The target is the chemotaxis protein CheW from a Leptospiraceae bacterium: MREIAEETTPSESIAEETQFLSFLISNEVFGVDLLRVHEILRLVYVTRIPNVDESIIGVVNLRGEIIPVVDLKKKFEQGFTSITPTARFIVTEIGTKRVGILVEEVRQVIKIRKDSISEITDSLSSNFNNLVGHVGRNEGRLVLLIELSKIIQLEE

The starting design is a 67-residue helical minibinder: DDELLKEFEEMIDEMREAGDDELANRAQRIKESFEDFLEEGDDDEEFRGIYKALGQLLVERFRRRHQ

Predicted structure:
Amino acid sequence: MREIAEETTPSESIAEETQFLSFLISNEVFGVDLLRVHEILRLVYVTRIPNVDESIIGVVNLRGEIIPVVDLKKKFEQGFTSITPTARFIVTEIGTKRVGILVEEVRQVIKIRKDSISEITDSLSSNFNNLVGHVGRNEGRLVLLIELSKIIQLEE
Amino acid sequence: DDELLKEFEEMIDEMREAGDDELANRAQRIKESFEDFLEEGDDDEEFRGIYKALGQLLVERFRRRHQ
């Protein structure tokens, strides 16, 4: 709680650790802030939208709500995600917008301590079209942390 | 009779009773997503773990709002 109570309550696990949903693209492990995740979908029919950036593969109808879907691998300029049984949409929310992110495989929820998260180097960030802002470590393994706000801000 | 579905139902009821329709709607969508996996036969421990973590996170957020 940051409105009235300051961070004088150091025992709050959320204040010291952040939970991420881990997923795979091109054999790299990525994470997205679990607080931003609304649901995970199997691949469903995607309705194409003409005249948009290639990484926006279309929209899905989720219980009457129309949600745009972005191919994250294509956003990295690494080609399109192959349609396989492990591919998933991760439905995320940024502000009032909901966006589905197509990934090659969803892994597990991981916890990363704040003191093991660091800013990504410029050279490493450029490998992912600057959509990764931080790097974290979970049990000695590197996790590339997605900046969801940049996915929306790259709309043309 | 699914234990995780019952957990979602209970948290949704509590959230609506407290008037927190934002969290209740979010929990409802997560529950429905989980039901779709169950109906399609994709019930495995990895996805159960993800949905359990999502539920726990919403409960923690609810408690912080209504403490």

The site on CheW has a hydrophobic patch (L21, L34, L35, V37, I40 and V109) bordered by charged residues, including E39, R42 and R63. The binder's helix 3 lies on the patch, while its helix 2 follows the target from H38 to R42. All structures and binding effects described here are computed, not measured. Each candidate adds mutations to the parent, the best binder so far.

What does F47L do in helix 3? Predicted affinity rises, and this candidate becomes the parent. F47 rests against target I40 and R88, whereas leucine only grazes I40. Binder S33 gains a hydrogen bond to target E39, so removing the bulky ring may let helix 2 settle more favorably.

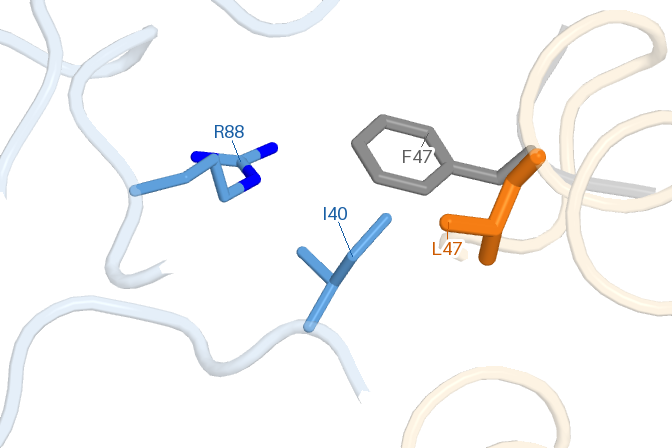
F47L near target I40 and R88, with the old side chain gray, the new one orange and target residues blue. Here and below, any dashes link polar atoms that lie close in one sampled model; the description keeps to bonds found in a majority of the models.

How does F37Y/D42E/I50L fare? It is strongly disfavored by the calculation. In the parent, F37 covers target I40, L41 and R42, loop residue D42 pairs with target R42, and I50 meets target L21, I40 and V109. The mutations look conservative, yet the candidate cannot be placed reliably, and none can be blamed individually.

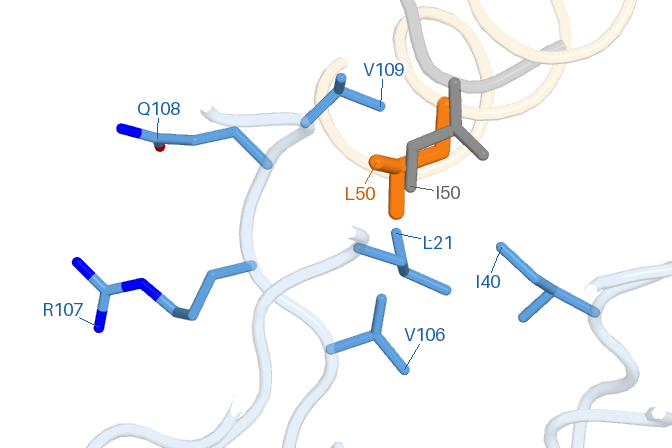
I50L with target L21, I40 and V106 to V109.

What follows from E46G/L54E/R61P, all in helix 3? Predicted affinity falls sharply, and no dependable pose emerges. Binder E46 and R61 only skim the target, but L54 sits against target L34 and V37. A charge on that greasy surface is probably costly, and glycine and proline both tend to destabilize helices.

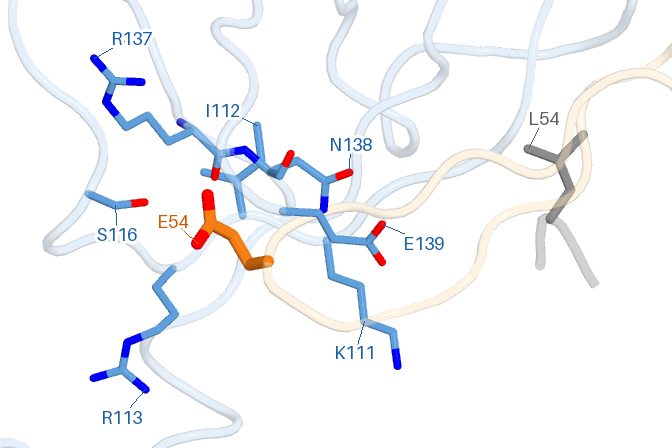
L54E, with the candidate overlaid on the parent's pose and target residues including K111, R113 and R137.

What happens with Y51F in helix 3? The candidate is a much poorer predicted binder. Tyrosine hydrogen-bonds to the backbone of target I40, while phenylalanine lies against target R137 in a different binding pose. The tyrosine hydroxyl may help fix the binder's position.

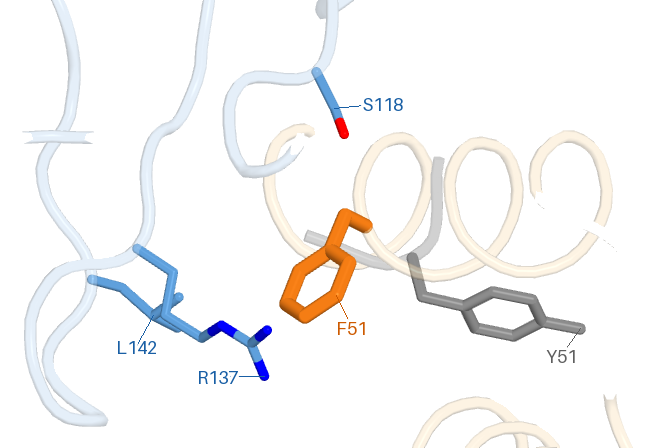
Y51F with target S118, R137 and L142, the parent overlaid on the candidate's pose.

Where does E32D/E46R/L57N land? It comes out ahead in the prediction, and all three mutations carry forward. Where E46 made little contact, R46 forms a salt bridge with target E105 and leans on target R107 despite their like charges. N57 gives up target L34, keeps L35 and adds a hydrogen bond to Q19. D32 touches target R63 without the former salt bridge. The new polar pairings plausibly help, though their contributions cannot be separated.

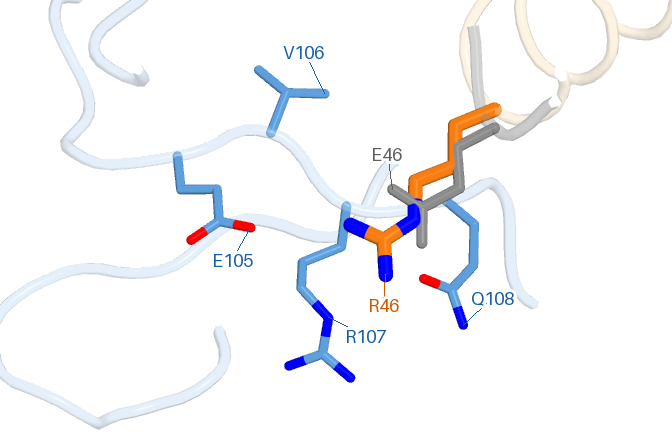
E46R beside target E105, V106, R107 and Q108.

What about D42S/L54F/R61D? It is predicted to bind far more weakly. S42 loses the salt bridge to target R42, although binder E40 gains one, and D61 loses a glancing contact with target L35. F54 still meets target L34 and V37. The lost loop charge or the bulkier ring could be responsible.

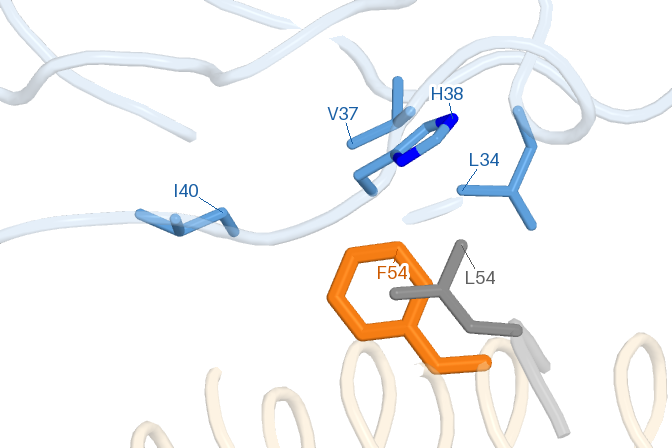
L54F among target L34, V37, H38 and I40.

How does R26E/I50L/A53R compare with the parent? It comes out far behind in the prediction, with no trustworthy pose. The parent's R26 bonds to target H38 and E93, and glutamate could repel the latter. Binder I50 and A53 both touch target V109, where a reshaped side chain or a long, charged one may fit badly.

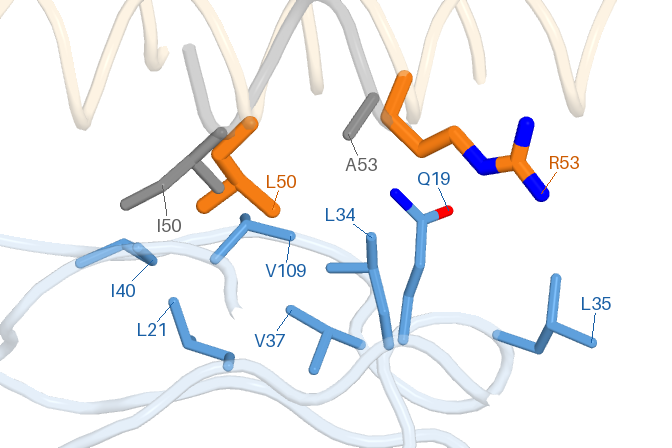
I50L and A53R with target residues including L21, I40 and V109.

What does N25D/I30L do in helix 2? It is favored by the calculation and becomes the parent. Position 25 has no lasting target contact before or after, and position 30 only brushes target H38. Binder Y51 gains packing against target I40, while binder R29 loses its packing against target R98. These contacts do not clearly explain the gain.

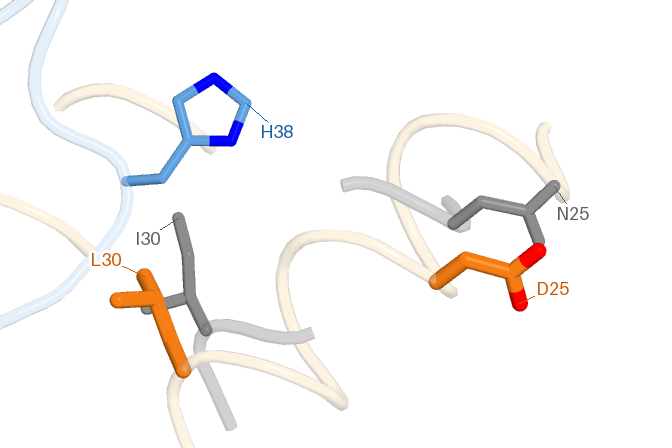
N25D and I30L, shown with target H38.

What is the effect of I50V/L54I? Predicted affinity falls. V50 keeps target L21 but trades V109 for I40, and I54 keeps target L34 but loses V37. Binder F37 also loses its packing on target I40 and L41, suggesting that small shape changes in helix 3 can disturb helix 2.

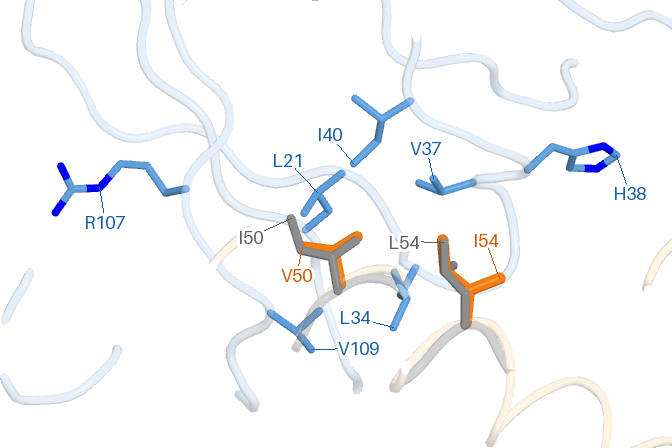
I50V and L54I with target residues including L21, L34, V37 and V109.

And I50A/L54I? This candidate is a far poorer predicted binder. I54 reaches both target L34 and V37 here, but alanine at 50 scarcely reaches target L21, I40 and V109. An underfilled hydrophobic contact is a likely contributor.

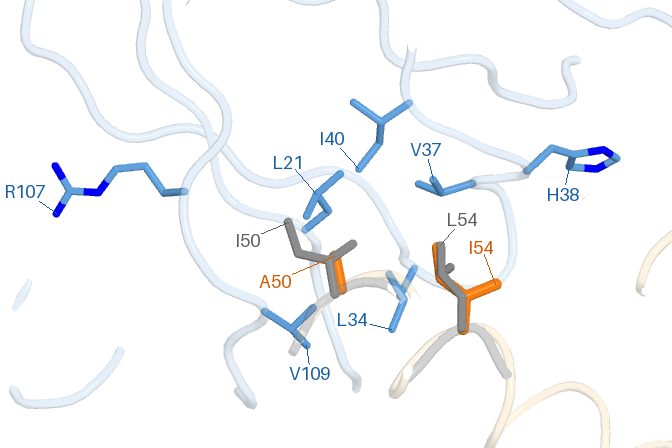
I50A and L54I with target residues including L21, L34, I40 and V109.

How does D13A/L54I turn out? Predicted affinity is essentially unchanged, so the parent stays. Position 13, in helix 1, makes no stable contact with CheW. I54 loses target V37, while binder R26 gains contacts with target H38 and E93. Isoleucine at 54 appears tolerable when binder I50 is intact.

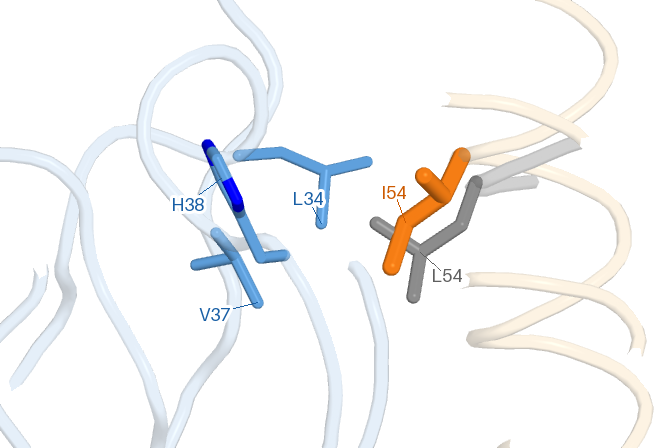
L54I beside target L34, V37 and H38.

What comes of S33T/N57E? The calculation strongly disfavors it. T33 keeps the hydrogen bond to target E39 but loses serine's packing there and its bond to the target I40 backbone. E57 still touches target L35 and bonds to Q19. Binder D36 also loses its salt bridge to target R63. Threonine's extra methyl may crowd a close approach, though the new charge at 57 could also matter.

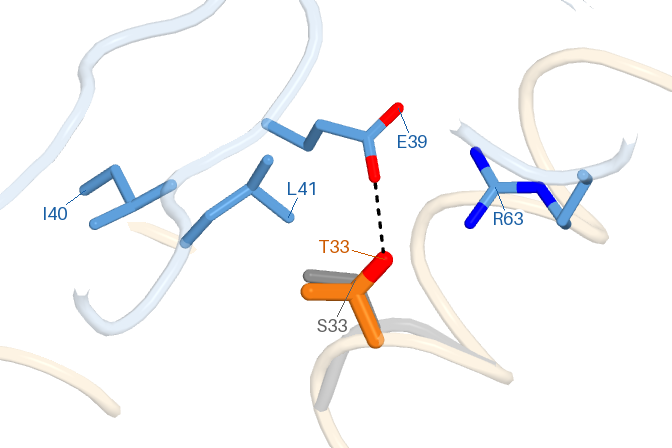
S33T with target E39, I40, L41 and R63.

What does Q28T/Q67N do? It comes out about level in the prediction and is not kept. Neither position, one in helix 2 and one at the binder's C-terminus, holds a persistent target contact before or after, which fits the result.

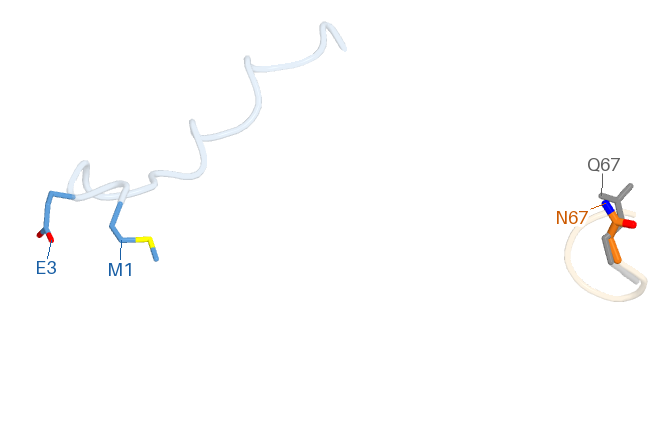
Q67N, shown with target M1 and E3.

How does I50A fare alone? It is predicted to bind more weakly. Isoleucine's packing against target L21 and V109 dwindles to a light touch, supporting a need for bulk here. The drop is smaller than with I50A/L54I, so L54I may carry a cost once position 50 is trimmed.

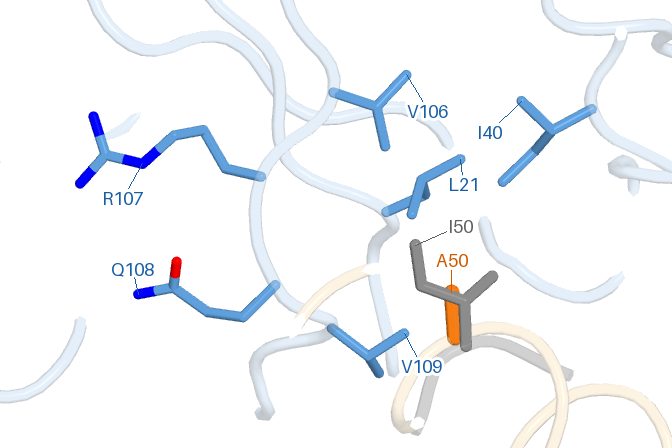
I50A with target L21, I40 and V106 to V109.

What does Y51F do in the present parent? It comes out behind in the prediction, though less severely than before. Phenylalanine loses the hydrogen bond to the target I40 backbone and most of the packing there. Binder D36 also loses its bonds to target R42 and R63. Seen in both backgrounds, the penalty suggests that the hydroxyl matters.

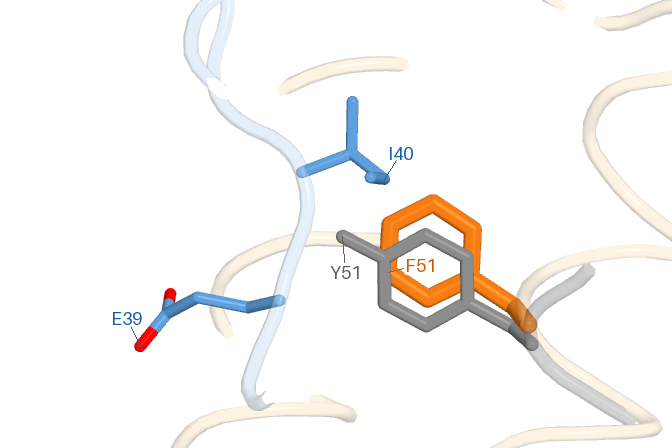
Y51F beside target E39 and I40.

And Y51R? Predicted affinity falls steeply. Arginine makes only slight contact with target I40, and binder A53 loses its packing on target V109. Although arginine can donate hydrogen bonds, it apparently cannot replace a rigid ring that both packs and positions a hydroxyl.

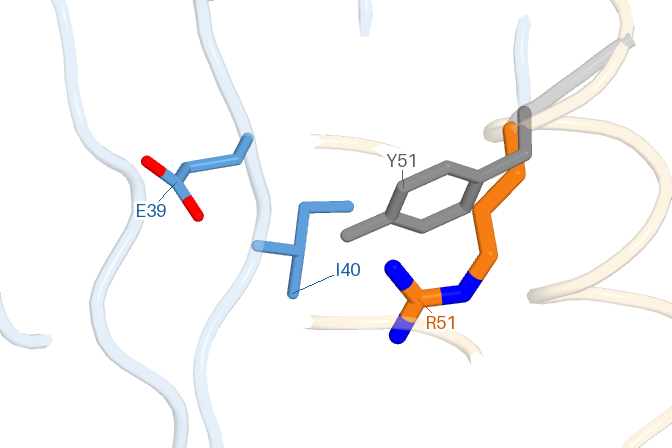
Y51R beside target E39 and I40.

The best design overall carries N25D/I30L/E32D/E46R/F47L/L57N. It is a far better predicted binder than the start, and its interface is modelled with confidence.

Its sequence is: DDELLKEFEEMIDEMREAGDDELADRAQRLKDSFEDFLEEGDDDERLRGIYKALGQNLVERFRRRHQ

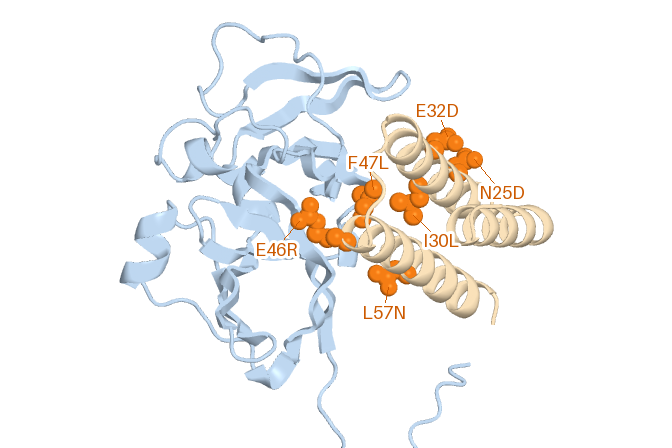
The final complex, with CheW pale blue, the binder pale orange and side chains that differ from the start as orange spheres.

For this face of CheW, the predictions favor a closely fitted hydrophobic center on helix 3: binder I50 against target L21 and V109, a small A53 against V109, and an aliphatic L54 against target L34 and V37. Leucine is preferred to phenylalanine at binder position 47. The backbone of target I40 takes hydrogen bonds from binder S33 and Y51, with the more direct evidence supporting the tyrosine, while binder F37 covers target I40 to R42.

Around that center, the favored design matches the target's charges. Binder D36 pairs with target R63, binder D42 with target R42, and binder R46 with target E105, while the binder's polar N57 sits beside target L35. Support for these choices comes from modelled contacts and combined mutations.

The predictions argue against shrinking binder I50 or replacing Y51 with phenylalanine or arginine. More tentatively, because these mutations came in groups, they discourage leucine at 50, charge at 53 or 54, an aromatic ring at 54, threonine at 33, loss of the aspartate at 42, and glycine or proline within helix 3.